Scientist: The target is a beta-lactamase-inhibitor-like PepSY-like domain-containing protein from Eubacteriales: MSIKKFLFTGITTCLIASSTIPIFASAPQVDLNNPLSISFVLDQLEDKLEKSSDKQYKIDWDFEIIYNNGKVLVVIEYDKEDAKAFKKLTKADLEKLVTAIATEITTTLGKQDIPIQGIIIEDDAAQPTHQFSYNNGKLDIK

The starting design is a 63-residue minibinder: PPPPPAPPGAPPRERRLARRLRYLAMADLRRRIFDLLDANGSGFGSYEQFYERIKLRVRVALQ

This is the structural model for those sequences.
């Protein structure tokens, strides 16, 4: 059983009765200078995106989204058992998939101009099926 | 020995953990993915920085 740190982190360690400062309930914030914080946020994002994309395309996707130094790398994997389903996807389907991922990333990290680069690859393959980039709303898939 | 892949239909969390453990265990896979992404040429960073990010993703997955 993992220990859930319910703790408030810095707010509830103070006796509230001794302070007039209001306690702020804030949404999770992404600190782009804190790699651990980014990794937690991106793990949650991957879970969200995989659940929706698996349902939409009936493919078991695996997404890896990695941030460093103002840039994002994305690996989109599918299992070999889903290769027939993947081959039925049109370029428009792939553009929709990648755009959905890219826009969620820019929204989640709070920067619309983050360059995103990635691949689509079958599990254990030596070469990707596609390479892509997404910059300021412009998608390029090869 | 490389860790096994998640079974087909496994929940997303289990699949992500299995993939990350494979990336940790398989240096040739990490290097190949890094090269395929052109991560150095794109300005993402060095292979060492890529590997550090993978290690963080495993750490997060185990929490």
């Amino acid at each position: 059983m993992s220990i859930k740190k319910f703790l408030f982190t810095g707010i509830t360690t103070c006796l509230i009765a001794s302070s007039t400062i209001p306690i702020f309930a804030s949404a999770p914030q992404v600190d782009l200078n804190n790699p651990l914080s980014i990794s937690f946020v991106l793990d949650q994002l991957e879970d969200k995106l995989e659940k929706s994309s698996d349902k939409q395309y009936k493919i078991d996707w695996d997404f890896e989204i990695i941030y460093n130094n103002g840039k994002v790398l994305v690996v989109i994997e599918y299992d070999k058992e889903d290769a027939k389903a993947f081959k039925k996807l049109t370029k428009a389907d792939l553009e929709k998939l990648v755009t959905a991922i890219a826009t969620e990333i820019t929204t989640t990290l709070g920067k619309q101009d983050i360059p995103i680069q990635g691949i689509i690859i079958e599990d254990d393959a030596a070469q990707p099926t596609h390479q892509f980039s997404y910059n300021n709303g412009k998608l390029d898939i090869k | 020995p490389p860790p096994p892949p998640a079974p087909p239909g496994a929940p997303p969390r289990e699949r992500r953990l299995a993939r990350r453990l494979r990336y940790l265990a398989m240096a040739d896979l990490r290097r190949r993915i890094f090269d395929l992404l052109d991560a150095n040429g794109s300005g993402f960073g060095s292979y060492e920085q890529f590997y550090e990010r993978i290690k963080l993703r495993v750490r997060v997955a185990l929490q």

How does it sit?

Colleague: All structures and binding changes here come from prediction, not laboratory measurement. Binder helix 1 lays arginines along an acidic stretch of the target, including Asp43, Glu46, Asp62 and Glu64. The binder's Leu37 in helix 2 and Phe44 in the following loop rest on the target's strands around Leu73. Helix 3 meets the target's Pro35, Ser39 and Ile66.

Scientist: What comes of Arg15 to Ile and Arg20 to His in helix 1, with Ser42 to Met in the loop?

Colleague: Computed binding goes down sharply. Both arginines had salt bridges, Arg15 to the target's Asp54 and Asp62, and Arg20 to its Asp43, Glu46 and Glu64, while Ser42 only grazed the surface. Lost charge pairing is a plausible cause, but the variant cannot be placed reliably.

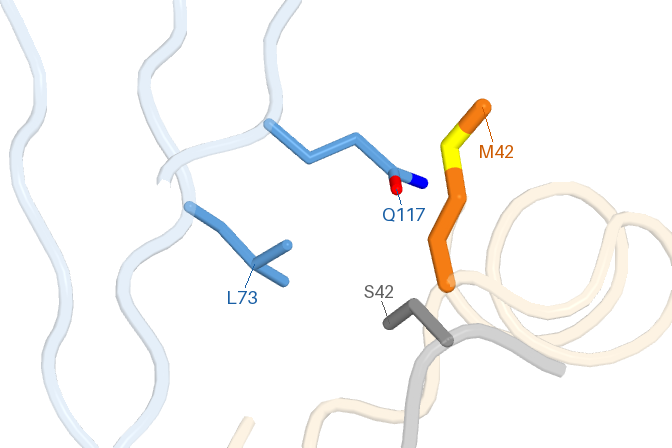
Ser42 to Met is overlaid on the earlier pose near target Leu73 and Gln117, with the old side chain gray, the new orange and target residues blue. The close-ups each come from a single predicted structure, whose polar contacts are dashed; the discussion ignores those that don't recur across predictions.

Scientist: And Arg32 to Gln, in helix 2?

Colleague: That is predicted to be deleterious. Arginine lay against the target's Ala126, whereas glutamine hydrogen-bonds to its backbone. Removing a positive charge may be costly on such an acidic target.

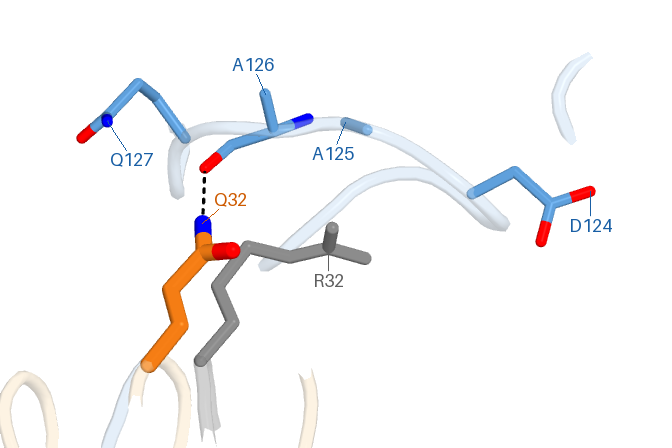
Arg32 to Gln is shown beside target Asp124, Ala125 and Ala126.

Scientist: What about Gly9 to Ser in the opening loop, Arg20 to Asn and Ser42 to Tyr?

Colleague: Computed binding falls far below the starting design's. Gly9 had a backbone hydrogen bond to the target's Asp60, and neutral asparagine cannot replace Arg20's salt bridges. Without a trustworthy pose, the new contacts are unknown.

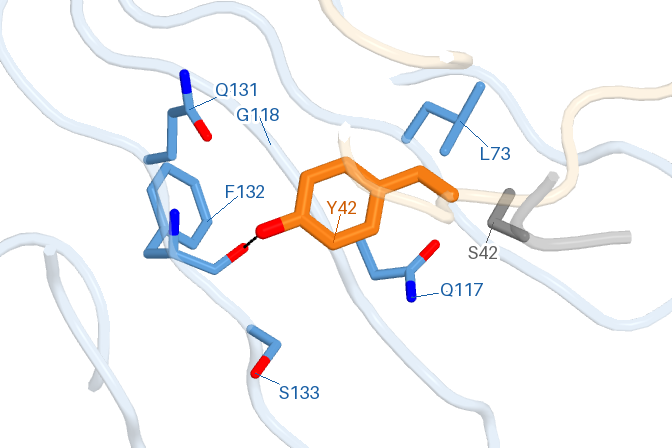
Ser42 to Tyr appears with target Leu73, Gln117 and Gln131.

Scientist: Suppose the edits are Arg16 to Lys in helix 1, plus Asp38 to Ser and Phe44 to His in the loop.

Colleague: Computed binding goes down. Lysine keeps bridges to the target's Glu46 and Glu50 but trades Asp43 and Asp47 for Asp62. Binder position 38 had little contact to lose. Histidine gives up Phe44's packing around the target's Ile66 and Leu73, perhaps being too polar, though the edits' effects cannot be separated.

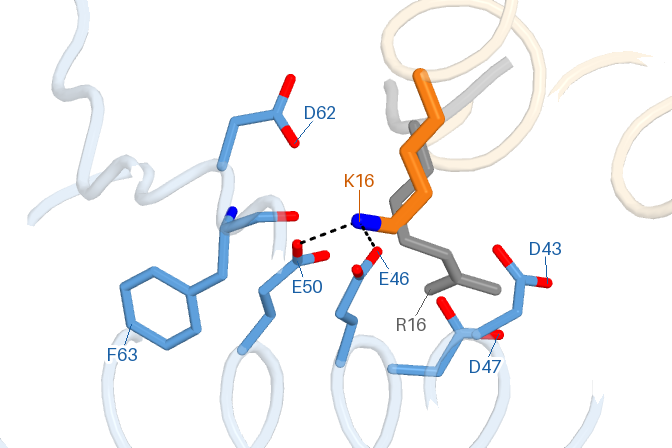
Arg16 to Lys is drawn among target Asp43, Glu46, Asp47, Glu50 and Asp62.

Scientist: How about Arg13 to Lys in helix 1, with Gln49 to Glu and Phe50 to His in helix 3?

Colleague: The set is predicted to be strongly deleterious. Binder position 13 hardly engages either way. Glu49 hydrogen-bonds to the target's Asn68, while His50 only skims the target's Ile66, where phenylalanine packed. Weaker hydrophobic contact and added negative charge could both matter.

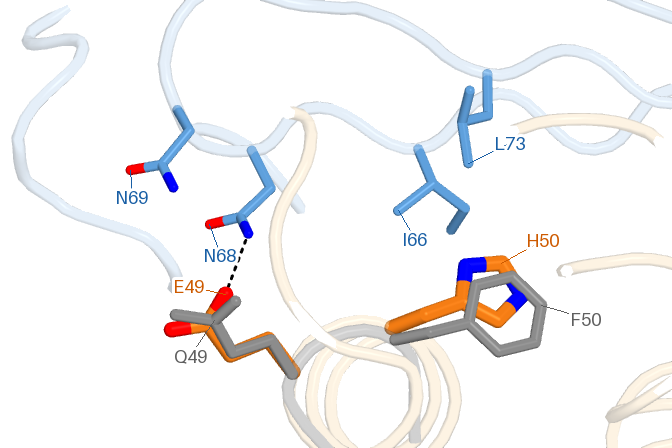
Phe50 to His and Gln49 to Glu are shown near target Ile66, Asn68 and Leu73.

Scientist: What happens with Leu37 to Gly, Phe44 to Lys and, in helix 3, Arg53 to Ala?

Colleague: Computed binding drops steeply, and the binder shifts. Glycine keeps a backbone hydrogen bond to the target's Gln117 but loses the packing against Leu73, Val75 and Ile119. Lys44 finds no stable partner, and Ala53 loses hydrogen bonds to the target's Tyr67 and Asn68. Stripping so much from the strands probably loosens the fit.

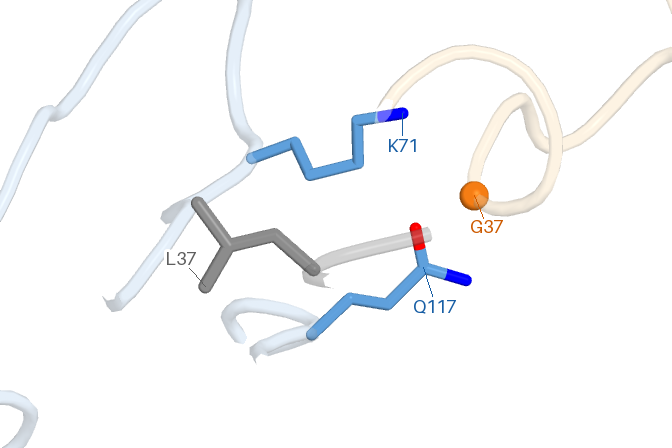
Leu37 to Gly appears near target Lys71 and Gln117, with the old binder overlaid on the new pose.

Scientist: And Arg15 to Tyr alone?

Colleague: Computed binding goes down a long way. Tyrosine merely brushes the target's Asp60 and Asp62, and the salt bridges vanish. This single edit suggests that the position needs a positive charge.

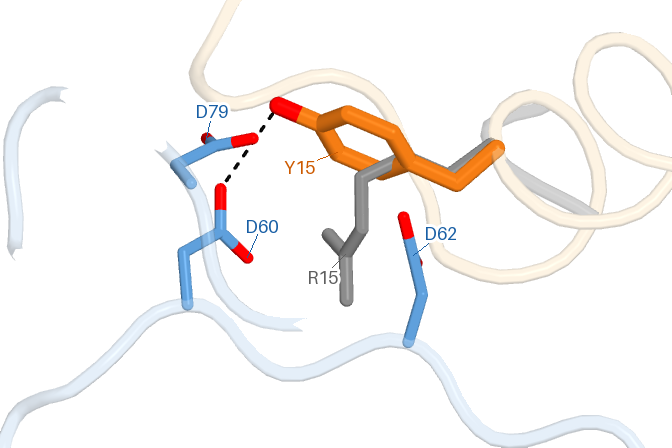
Arg15 to Tyr is overlaid in the new pose beside target Asp60, Asp62 and Asp79.

Scientist: What does Pro12 to Asp do, early in helix 1?

Colleague: It is predicted to be highly deleterious. Proline rested against the target's Glu50. Aspartate still does, but brings negative charge close to that residue and the target's Asp54 and Asp62, so repulsion is likely. The binder's Arg15 also loses its Asp54 bridge.

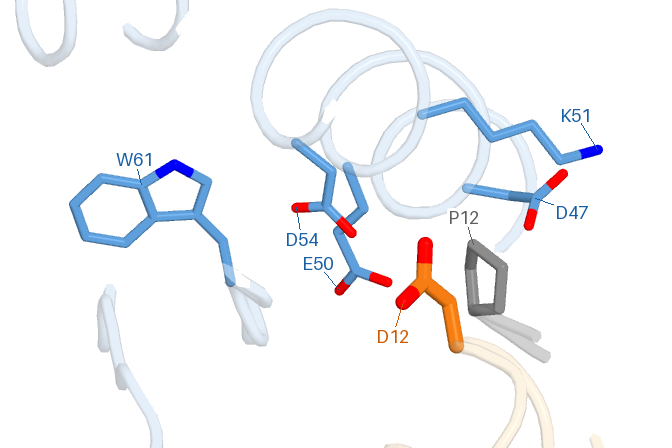
Pro12 to Asp is drawn with target Glu50, Lys51 and Asp54.

Scientist: What about Arg15 to Lys, with Ala39 to Phe and Gly45 to Leu in the loop?

Colleague: Computed binding goes up, and this variant replaces the starting design as the running best. Lysine stays positive, bridging to the target's Asp60 and Asp79 instead of Asp54 and Asp62. The small loop residues scarcely reached the target; now Phe39 covers its Gln117, Ile119 and Gln131, and Leu45 its Asn68 and Leu73. The added burial plausibly helps, though no edit is isolated.

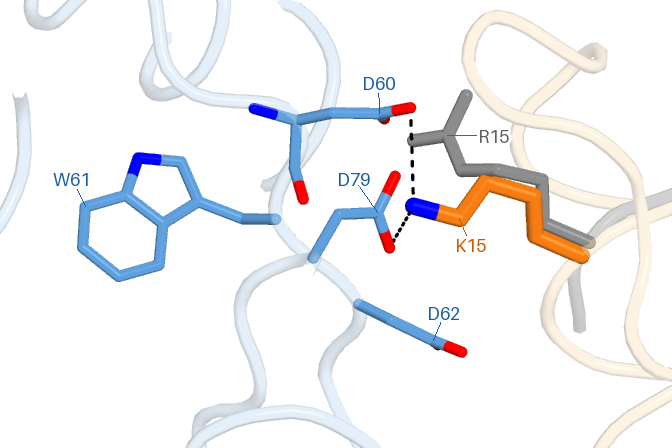
Arg15 to Lys is overlaid in the new pose near target Asp60, Asp62 and Asp79.

Scientist: From there, Tyr23 to Trp in helix 1?

Colleague: The edit is predicted to be beneficial and joins the running best. Tyrosine had no lasting contact, whereas tryptophan lies against the target's Glu64. Its larger ring probably spans a gap.

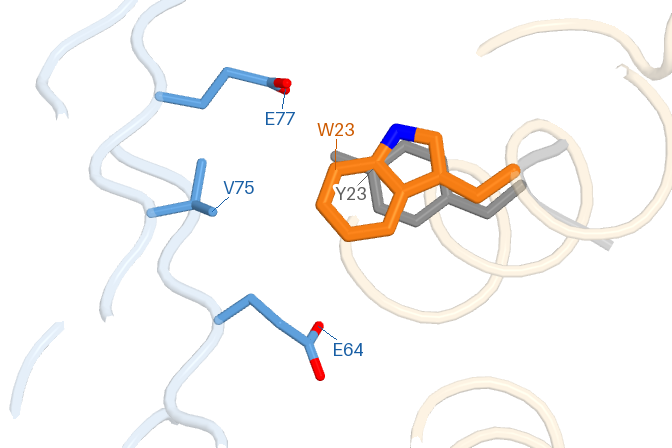
Tyr23 to Trp is shown with target Glu64, Val75 and Glu77.

Scientist: How do Lys15 to Arg, Phe39 to Ala and, in helix 3, Leu56 to Ile fare?

Colleague: Computed binding goes down heavily. Arg15 regains the target's Asp54 but gives up lysine's bridges, and Ala39 loses all of phenylalanine's packing. Ile56 keeps the target's Leu36 while losing Pro35 and Ser39. Reduced packing is a reasonable explanation, without singling out one edit.

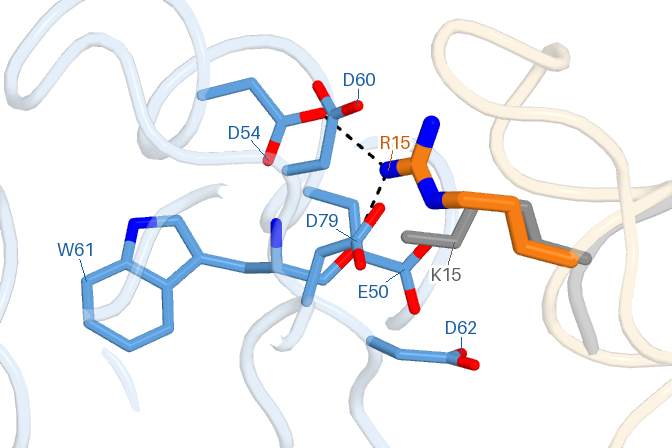
Lys15 to Arg appears among target Asp54, Asp60, Trp61 and Asp79.

Scientist: And Arg20 to Lys?

Colleague: It is predicted to be deleterious. Arginine bridged the target's Asp43, Glu46 and Glu64, while lysine holds only Glu64. Charge alone seems insufficient here, since arginine's broad guanidinium group can engage several carboxylates together.

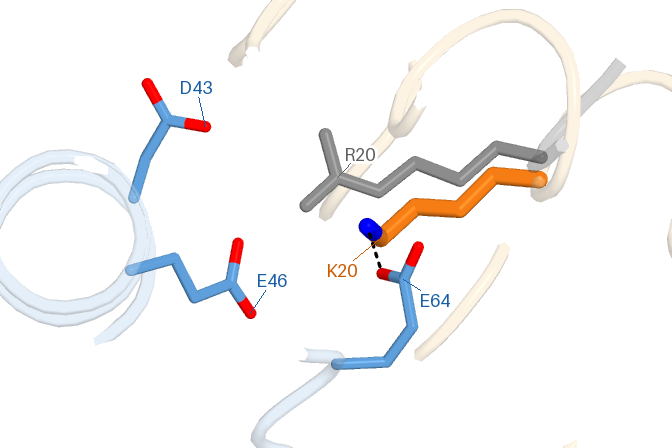
Arg20 to Lys is drawn with target Asp43, Glu46 and Glu64.

Scientist: What follows from Leu21 to Arg in helix 1 and Leu36 to Ala in helix 2?

Colleague: The pair is predicted to be neutral and is not kept. Neither residue at binder position 21 engages the target. Leucine at 36 touched the target's Pro128; alanine adds Ile119 and a backbone hydrogen bond to Gln131, while some helix 1 contacts disappear.

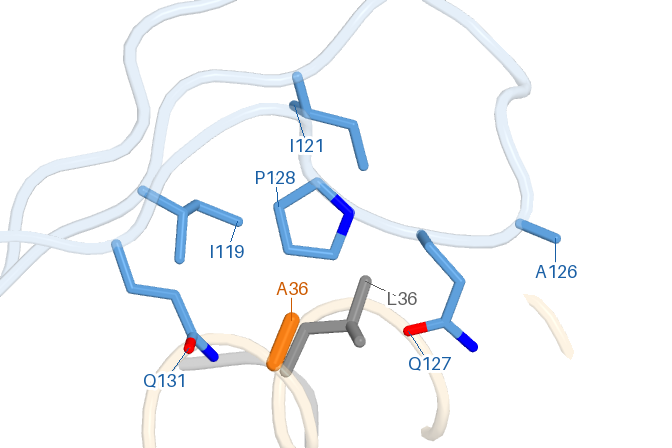
Leu36 to Ala is shown near target Ile119, Pro128 and Gln131.

Scientist: What about Arg19 to Met in helix 1, with Phe44 to Lys?

Colleague: There is a large fall in computed binding. Methionine still lies against the target's Asp62 and Glu64 but cannot form arginine's salt bridges. Lysine abandons the patch phenylalanine covered, including the target's Val72, Leu73 and Ile116. Either loss could be responsible.

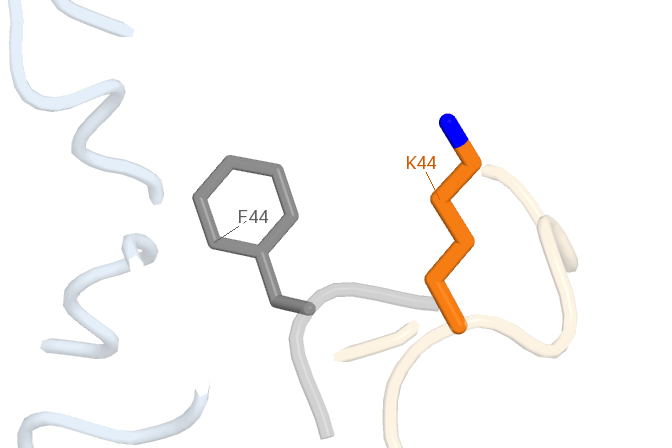
Phe44 to Lys is overlaid in the new pose, with no target residue near enough to draw.

Scientist: And Arg53 to Leu?

Colleague: Computed binding is about unchanged, so the running best keeps arginine. Leucine loses the hydrogen bonds to the target's Tyr67 and Asn68 and only grazes its Ile66, suggesting that those contacts contribute little overall.

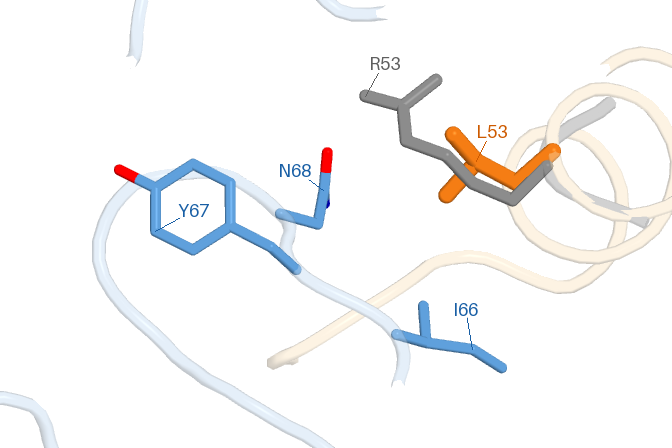
Arg53 to Leu appears beside target Ile66, Tyr67 and Asn68.

Scientist: How about Leu36 to Ala with Ser46 to Thr in the loop?

Colleague: Computed binding goes up, and both edits enter the running best. Alanine again touches the target's Ile119 as well as Pro128, while binder position 46 has no steady partner before or after. The same alanine was in a neutral pair earlier, and the contacts don't explain the difference.

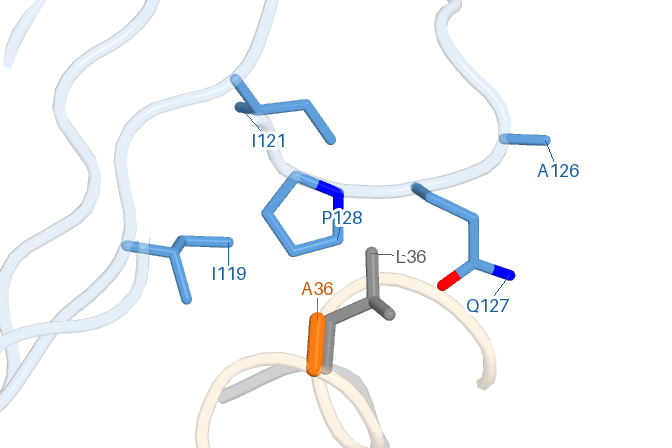
Leu36 to Ala is drawn with target Ile119, Ile121 and Pro128.

Scientist: What do Arg19 to His and Leu45 to Ala do?

Colleague: Together they are predicted to be deleterious. Histidine replaces salt bridges to the target's Asp62 and Glu64 with hydrogen bonds to its Asp62, Glu77 and Asp123. Ala45 keeps the target's Asn68 but loses Leu73. Weaker charge pairing and less burial may both contribute.

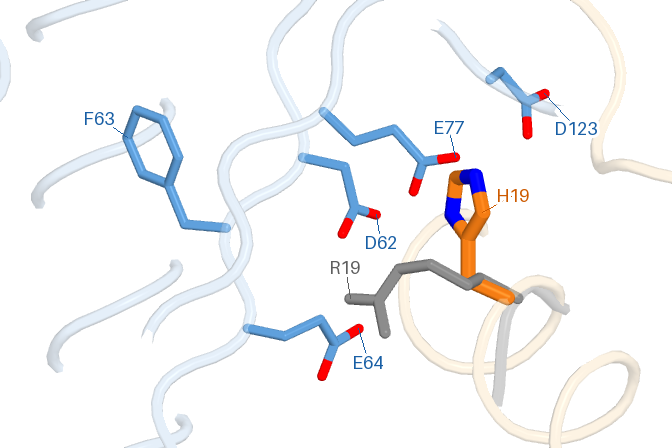
Arg19 to His is shown among target Asp62, Glu64, Glu77 and Asp123.

Scientist: Which design is best overall?

Colleague: The one carrying Arg15 to Lys, Tyr23 to Trp, Leu36 to Ala, Ala39 to Phe, Gly45 to Leu and Ser46 to Thr. Its interface is confidently modelled, and its computed binding is far above the starting design's.

Its sequence is: PPPPPAPPGAPPREKRLARRLRWLAMADLRRRIFDALDFNGSGFLTYEQFYERIKLRVRVALQ

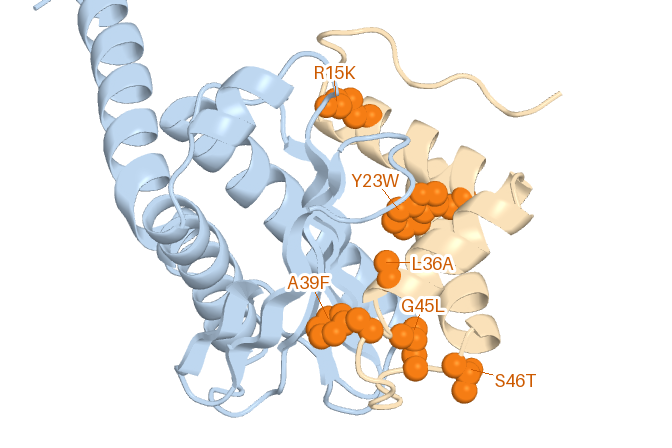
The final complex shows the target in pale blue and the binder in pale orange, with side chains that differ from the start as orange spheres.

Scientist: So what does this target want from a binder?

Colleague: The predictions favor a positive helix 1 facing the target's acids: lysine or arginine at binder position 15, and arginine at 16, 19 and 20, with direct evidence at 20 that lysine falls short. They also favor tryptophan at 23 and large hydrophobic side chains over the strands, namely the binder's Leu37, Phe39, Phe44, Leu45 and Phe50, though these five were only edited in combinations. In helix 3, Leu56 supplies packing and Arg57, never edited, supplies salt bridges. Position 36 can be small, and 53 tolerates leucine.

They argue against an acidic residue at binder position 12, neutral replacements for helix 1's salt-bridging residues, and polar or much smaller side chains at those five hydrophobic positions.